A site made mostly of loops, with charged groups, aromatic rings and exposed backbone side by side, poses a double problem: a binder must cover the nonpolar surfaces while replacing the water stripped from the polar ones. Here the site belonged to a DUF2911 domain-containing protein from Flammeovirgaceae, and the binder was a nanobody. None of the binders was made or assayed, so all structures and binding effects are predictions.

Target sequence: MSKFRNHFTGILIISILIIQSSCQKASPSQSLSETINGVTVKIDYHSPSVKGRDVWGSLVPYNEVWRTGANEATTFEVDQLVLVNGKKLPAGKYALFTIPGENNWEVIFNQNWDQWGKYDYDKAKDQLRIKVSSQTGQTFTEQMTFEITKDGTITFKWEALSLQFEVKPAH

Starting nanobody: QVQLVESGGGLVQAGGSLRLSCAASGFTLDGLIVAWYRQAPGKEREWVAAINDRRGETKYADSVKGRFTISRDNAKNTVYLQMNSLKPEDTAVYYCYVNGLPEYWGQGTQVTVSA

Backbone model:
Amino acid sequence: MSKFRNHFTGILIISILIIQSSCQKASPSQSLSETINGVTVKIDYHSPSVKGRDVWGSLVPYNEVWRTGANEATTFEVDQLVLVNGKKLPAGKYALFTIPGENNWEVIFNQNWDQWGKYDYDKAKDQLRIKVSSQTGQTFTEQMTFEITKDGTITFKWEALSLQFEVKPAH
Amino acid sequence: QVQLVESGGGLVQAGGSLRLSCAASGFTLDGLIVAWYRQAPGKEREWVAAINDRRGETKYADSVKGRFTISRDNAKNTVYLQMNSLKPEDTAVYYCYVNGLPEYWGQGTQVTVSA
């Protein structure tokens, strides 16, 4: 499957490929898992592409809760109690919502992990909110991406924006 | 041109059934979440049901559980709402909604349930 994404080169196929805008272009599913000092962290999300659109403040409005991706909300799962930027988050699976700002974002870990959008978002189930600063002017990232390092840094990147937060075992 | 077009609304007696359709044109529903909302006169628009495309999982508002069934047919680029055991309280304009980036709304179809 991934082999064909990288090699869109067939000159003789141009007329056919123009016709075939497949559903694979509509925010594919992504799944990450990493072990951070004995804690398993999993992130599942749907990854939209920029596609020449104006993203921050337009496609994704500022100051409104966002499911941090497309389709089903991004989920964040930890198998033990952790510290997220020094604040406790119990073991469990959460929906990861955000509230984008021009320079400062909120990252929200909500107990109802199986939320699909604004219509089923329940603020009363927020387990943890953290504030993070965003960085602009970064390397352009066409397809929205999360990364997890083994030392516990979670990075979100899309368009020319990135932000990070840290996850550590709480013991 | 992107459109969602609802059909299948009408007048029905209490206890009856209707099947609503939402046909998409100008884009494919493949991989997208589709929902139904409704708006009764003088009330705010409320969510009714939703269906995803990962495993065809469904969600329903409590007021319609057990009576309404949402389904999808991606080959026809269409989502359905089967409404059984209709009550006068179900009288509303029903809207199809796609929860994408950006979001899309249909124009609505009227459902009227007489006592």

Residues were numbered sequentially along each chain, not by an antibody scheme. Every mutation was in the binder, and each mutant was built on and compared with the template, the best design up to that point. Initially, the binder's CDR1 met target Asn71 and Glu72, its CDR2 lay against target Trp116, its CDR3 reached target Pro48, Arg53, Leu59 and Arg67, and its framework Tyr37 touched target Tyr119.

Gly31Leu/Pro102Gly altered a CDR1 glycine whose backbone hydrogen-bonded to target Asn71 and a CDR3 proline that grazed target Arg53 and Leu59. Its predicted effect was to weaken binding greatly. No reliable complex emerged. Glycine permits backbone angles that leucine disfavors, while proline stiffens a loop, so either mutation could have disturbed the binder's shape.

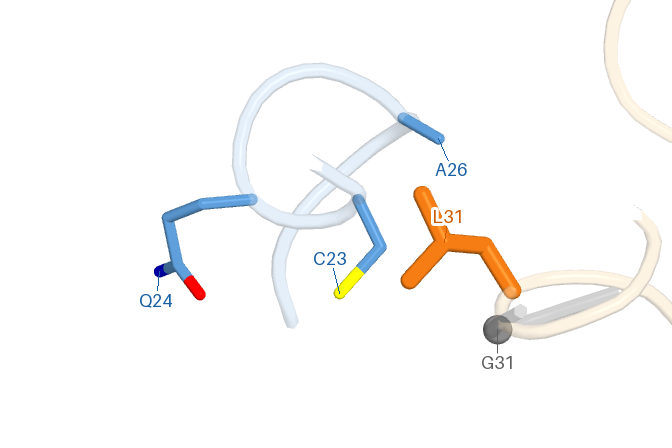
Gly31Leu, overlaid on the template's pose near target Cys23, Gln24 and Ala26, with the old side chain gray, the new one orange and target residues blue. Throughout, dashed lines are the polar contacts of just the one model drawn; only those that persist from model to model count as bonds in the text.

In Asn52Tyr/Asn99Ser, CDR2 Asn52 had rested against target Trp116, and CDR3 Asn99 had bonded to target Arg67 through both backbone and side chain. As for binding, it was predicted to suffer badly. The mutant could not be placed with confidence. Serine may have been too short to reach the arginine, or tyrosine too bulky beside the tryptophan.

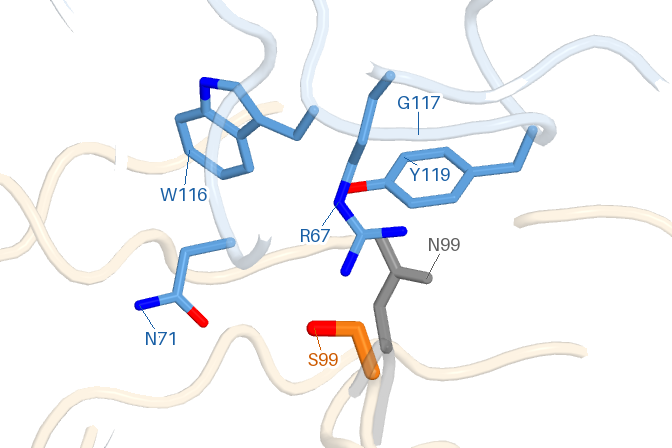
Asn99Ser, overlaid on the template's pose, with target Arg67, Asn71 and Tyr119.

Asn99Asp was tried alone, putting a charge on the side chain that bonded to target Arg67. Modelled binding dropped. The aspartate kept the backbone bond, formed a salt bridge with Arg67 and hydrogen-bonded to target Tyr119. Elsewhere, binder Lys59 and Tyr97 gained hydrogen bonds, but binder Ile33 left target Glu72 and binder Glu57 approached the like-charged target Asp114. The salt bridge may not have repaid the cost of dehydrating a carboxylate.

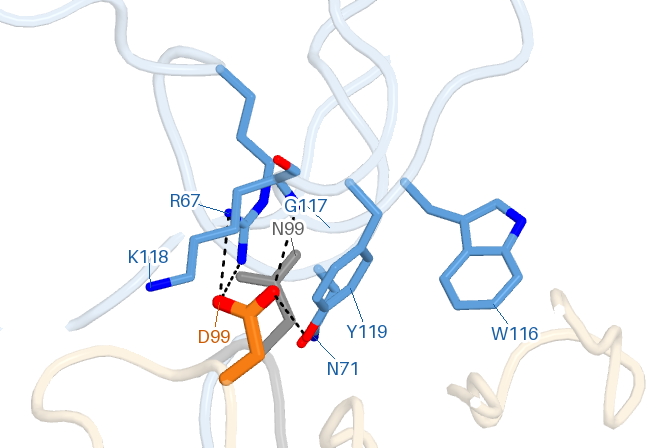
Asn99Asp with target Arg67, Asn71 and Tyr119.

Asn99Asp/Leu101Ile combined that mutation with one at CDR3 Leu101, which had nestled against target Pro48 and Leu59 while its backbone bonded to target Arg53. The predicted outlook for binding was strongly negative, and no dependable pose was found. Because this was a steeper fall than with Asn99Asp alone, isoleucine probably added harm, perhaps by branching too close to the backbone.

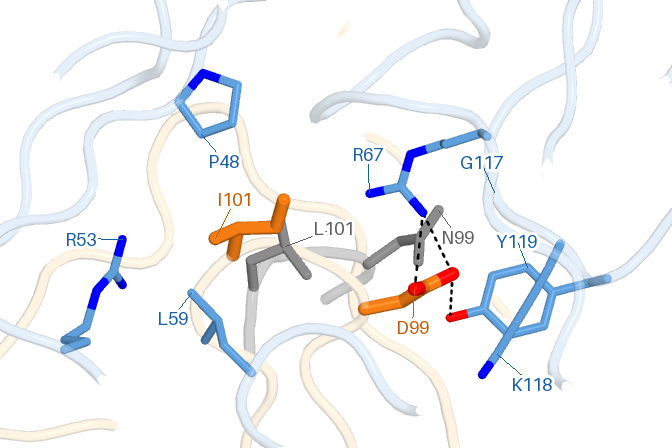
Asn99Asp/Leu101Ile with target Pro48, Arg53, Leu59 and Arg67.

Asn52Ser/Leu101Val shortened the side chains that touched target Trp116 and the target's Pro48 and Leu59, respectively. Binding was computed to be weaker than the template's. The pose was uncertain, so lost surface contact at either position remained only a plausible cause.

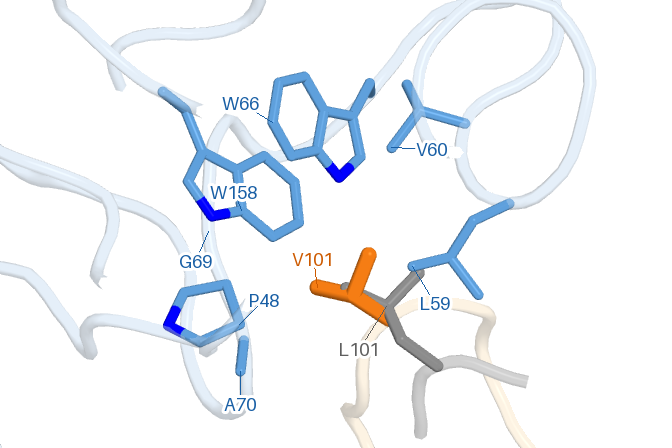
Leu101Val with target Pro48, Leu59, Ala70 and Trp158.

Gly31Tyr/Asn99Lys replaced the hydrogen-bonding partners of target Asn71 and Arg67. Carrying these mutations, the binder was expected to attach far less firmly. It had no well-defined placement. Lysine would have brought positive charge toward the arginine, although losing the glycine could also have mattered.

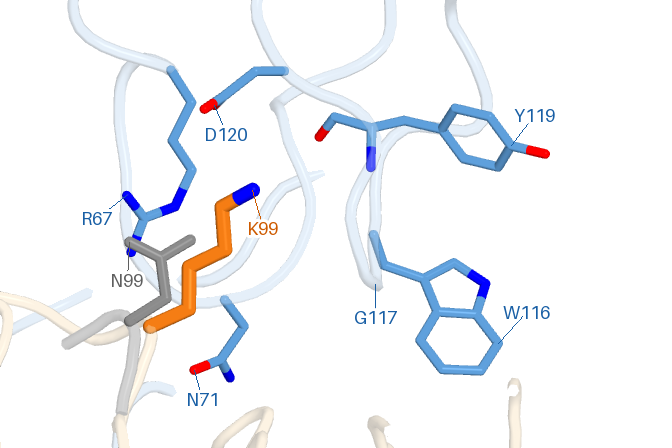
Asn99Lys with target Arg67, Asn71 and Tyr119.

Ile51Leu/Gly100Ser changed a CDR2 residue at the fringe of target Trp116 and a CDR3 residue at the fringe of target Arg67. The predicted effect was to leave binding about as it was, and the template was retained. Both new side chains stayed peripheral, which probably explained the tolerance. Binder Arg54 met target Asn71, and binder Arg55 formed a salt bridge with target Asp114, though binder Glu57 also drew near that acid.

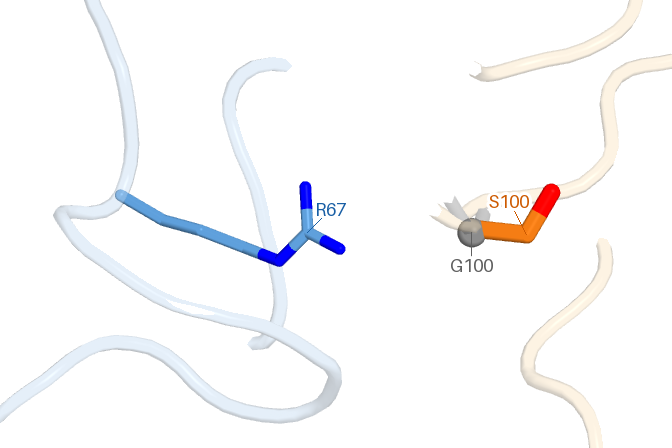
Gly100Ser with target Arg67.

Ile33Val removed a methylene from the CDR1 side chain that lay against target Asn71, Glu72 and Trp116. Here predicted binding improved, and the mutant became the template. Valine kept those contacts and added a backbone hydrogen bond to Asn71, suggesting a subtle resettling of the loop.

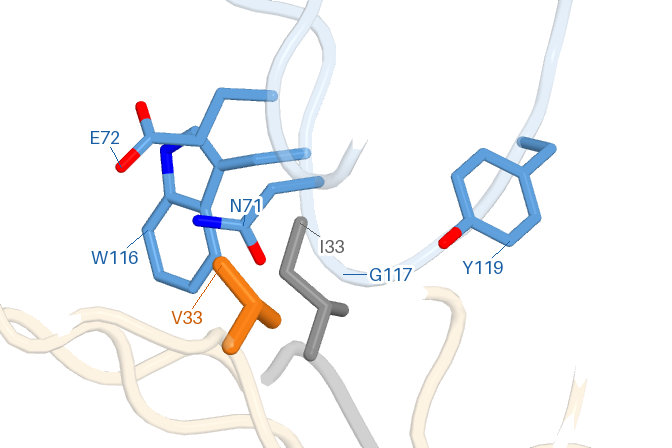
Ile33Val with target Asn71, Glu72 and Trp116.

Leu32Ala/Ala50Trp was tried next; CDR1 Leu32 had brushed target Ala26 and Asn71, and CDR2 Ala50 had sat against target Trp116 and Gly117. Modelled binding dropped sharply, with no trustworthy complex. An indole may not have fitted where a methyl group already reached the target, or trimming Leu32 may have loosened CDR1.

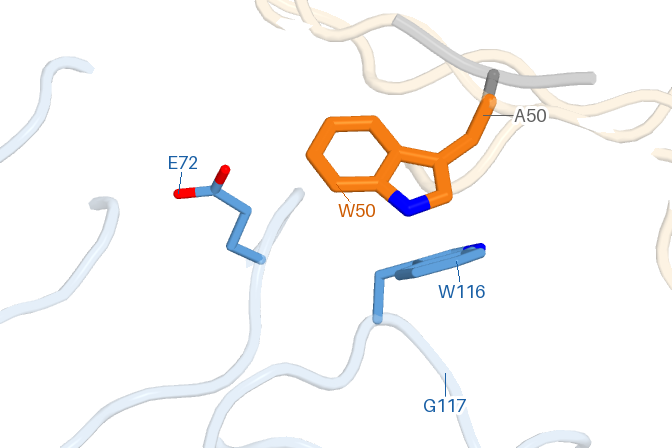
Ala50Trp with target Glu72, Trp116 and Gly117.

Ala50Leu/Leu101Asn changed the same alanine and the leucine that now contacted target Pro48, Leu59, Ala70 and Trp158. The computed outlook was again strongly negative, and the binding mode was unresolved. Crowding at position 50 and a polar amide in a nonpolar pocket were both credible explanations.

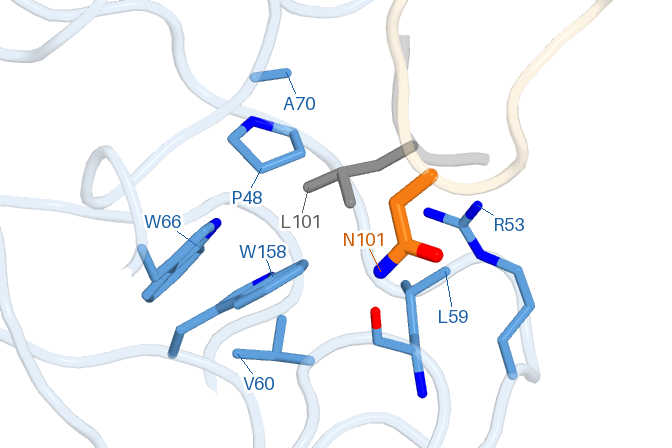
Leu101Asn, overlaid on the template's pose, with target Pro48, Leu59, Ala70 and Trp158.

Glu57Ala truncated a CDR2 side chain that lay along target Trp116. Predicted binding was weakened relative to the template. Alanine still touched the ring, binder Asn52 gained a hydrogen bond to target Glu72, and binder Lys59 gained a salt bridge with target Asp114. These contacts did not explain the decline, although glutamate's longer chain may have covered the indole better.

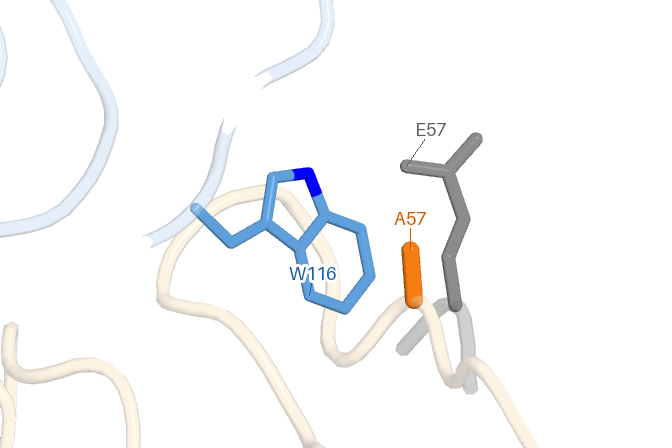
Glu57Ala with target Trp116.

Pro102Arg replaced the CDR3 proline, which in this template leaned on target Leu59. With this mutation, the binder was expected to hold less firmly. Arginine also touched Leu59, but neighboring binder Leu101 lost its backbone bond to target Arg53. The proline ring had probably held that stretch of backbone in position.

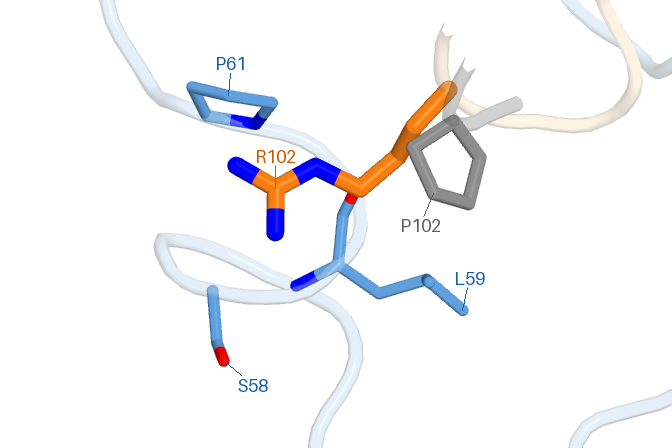
Pro102Arg with target Ser58, Leu59 and Pro61, the template overlaid on the mutant's pose.

Tyr97Phe/Gly100Asp altered CDR3 Tyr97, which contacted target Tyr119, and Gly100, which only skimmed target Ala70. Its predicted effect was to strengthen binding, and it became the template. Asp100 hydrogen-bonded to target Ser27 and, through its backbone, to target Arg67. Phe97 made no persistent contact, and binder Leu101 lost touch with Ala70. The new polar bonds were a likely source of the gain, but neither mutation was examined alone.

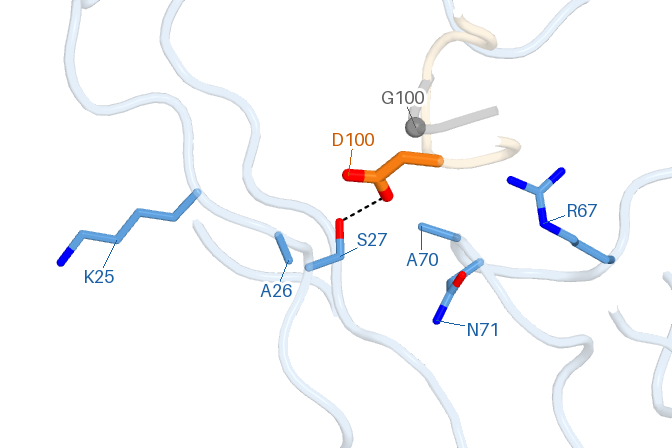
Gly100Asp with target Ser27, Arg67 and Ala70.

Val33Ile restored the original residue where valine touched target Glu72 and Trp116 and bonded through its backbone to target Asn71. In this case predicted binding suffered. Isoleucine kept these interactions and also lay against Asn71, while binder Arg54 lost contact with Glu72. The backbone bond alone therefore could not account for valine's advantage, and the contacts gave no clear explanation.

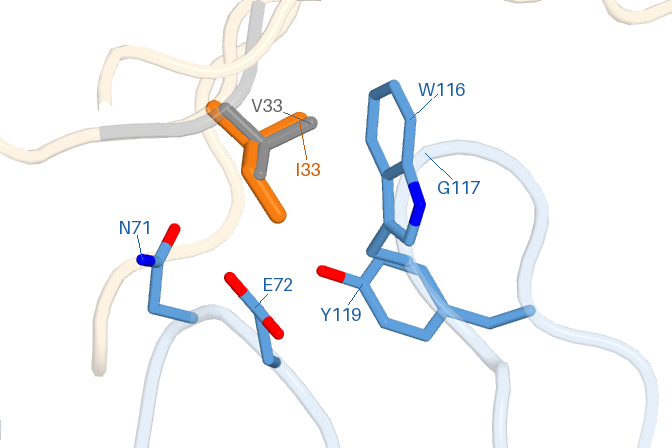
Val33Ile with target Asn71, Glu72 and Trp116.

Asn52Leu was tried at the CDR2 amide beside target Trp116, and modelled binding fell. Leucine kept the ring contact, and binder Val33, Trp47 and Asp53 gained contacts. However, binder Ala50 left target Gly117, binder Glu57 left Trp116, and binder Arg54 lost a salt bridge with target Glu72. A nonpolar group so near that acid may have shifted CDR2.

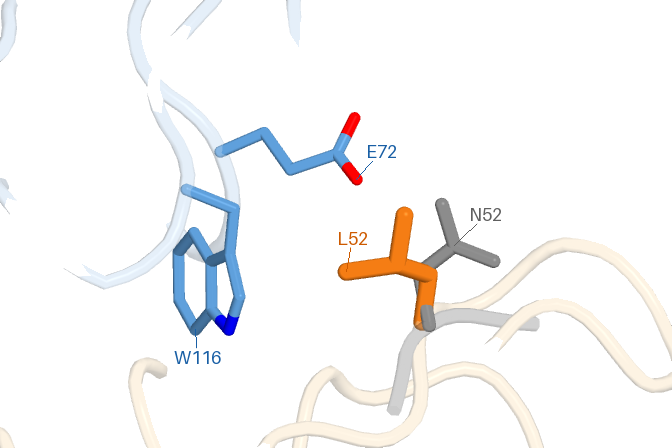
Asn52Leu with target Glu72 and Trp116.

Asn52Val/Leu101Phe changed that same neighbor of target Trp116 and the leucine seated among target Pro48, Leu59 and Trp158. The predicted outlook was strongly negative. No convincing pose remained; phenylalanine may have overfilled the pocket, or valine may have suited position 52 poorly, as leucine had.

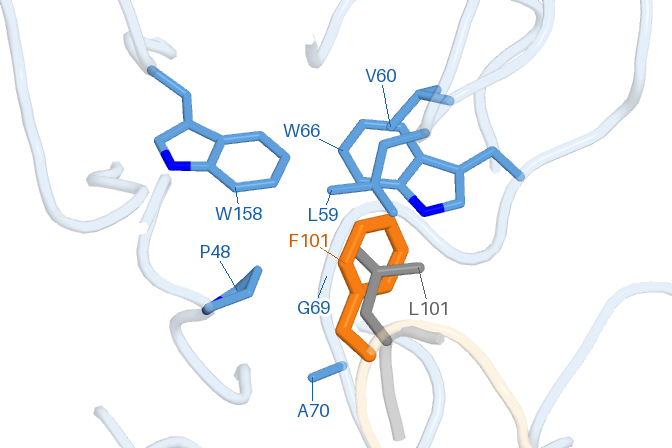
Leu101Phe with target Pro48, Leu59 and Trp158.

Thr28Trp/Val33Trp enlarged two CDR1 residues. Thr28 had made only glancing contact with target Gln24 and Ala26, while Val33 had met target Asn71, Glu72 and Trp116. Binding was computed to be greatly improved, and this mutant became the template. Trp28 lay against target Cys23 and Lys25, and both it and binder Gly26 formed backbone-to-backbone bonds with Gln24. Trp33 kept valine's contacts, reached target Gly117, and added hydrogen bonds to the backbone and side chain of Asn71. Binder Asn52 bonded to Glu72 and binder Asp100 to the backbone of target Ser27, while binder Arg54 left Glu72. Broad indole faces and extra hydrogen bonds plausibly drove the gain, though each tryptophan's share was unknown.

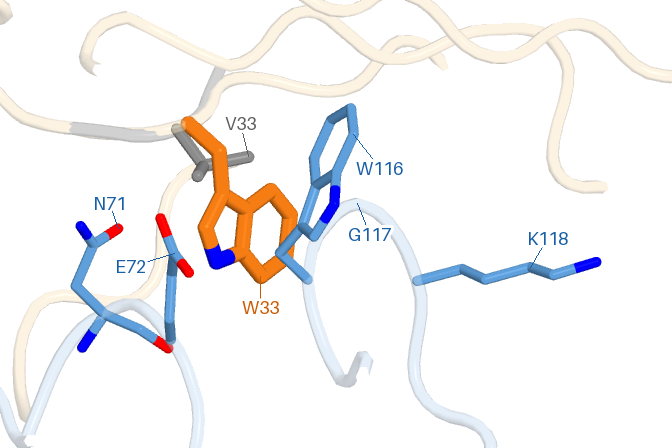
Val33Trp with target Asn71, Glu72, Trp116 and Gly117.

The best design overall carried Thr28Trp/Ile33Trp/Tyr97Phe/Gly100Asp. It had a confidently modelled interface, in which Phe97 now touched target Tyr119, and its predicted binding was far better than that of the starting nanobody.

Final nanobody: QVQLVESGGGLVQAGGSLRLSCAASGFWLDGLWVAWYRQAPGKEREWVAAINDRRGETKYADSVKGRFTISRDNAKNTVYLQMNSLKPEDTAVYYCFVNDLPEYWGQGTQVTVSA

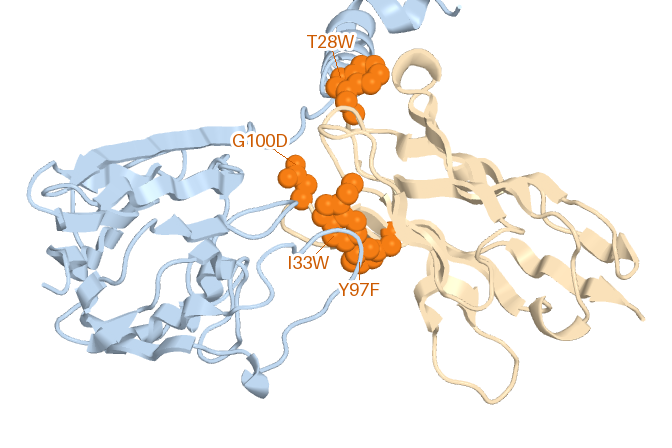
The whole final complex, with the target pale blue, the binder pale orange and side chains differing from the start as orange spheres.

For this target, the predictions favored a CDR1 with tryptophans at both 28 and 33, the first along target Cys23 to Lys25 and the second spanning target Asn71, Glu72 and Trp116. In CDR3 they favored neutral Asn99 facing target Arg67, Asp100 beside target Ser27 (introduced together with Phe97), Leu101 in the nonpolar pocket of target Pro48, Leu59 and Trp158, and Pro102 supporting the backbone bond to target Arg53. Around target Trp116, they favored small Ala50, polar Asn52 and full-length Glu57.

Taken singly, aspartate at 99, leucine at 52, alanine at 57, arginine at 102 and isoleucine in place of valine at 33 were all disfavored. Replacing Gly31 or Leu101, or enlarging Ala50, also looked best avoided, although that evidence came only from double mutants. Added contacts, even salt bridges, did not by themselves ensure better predicted binding.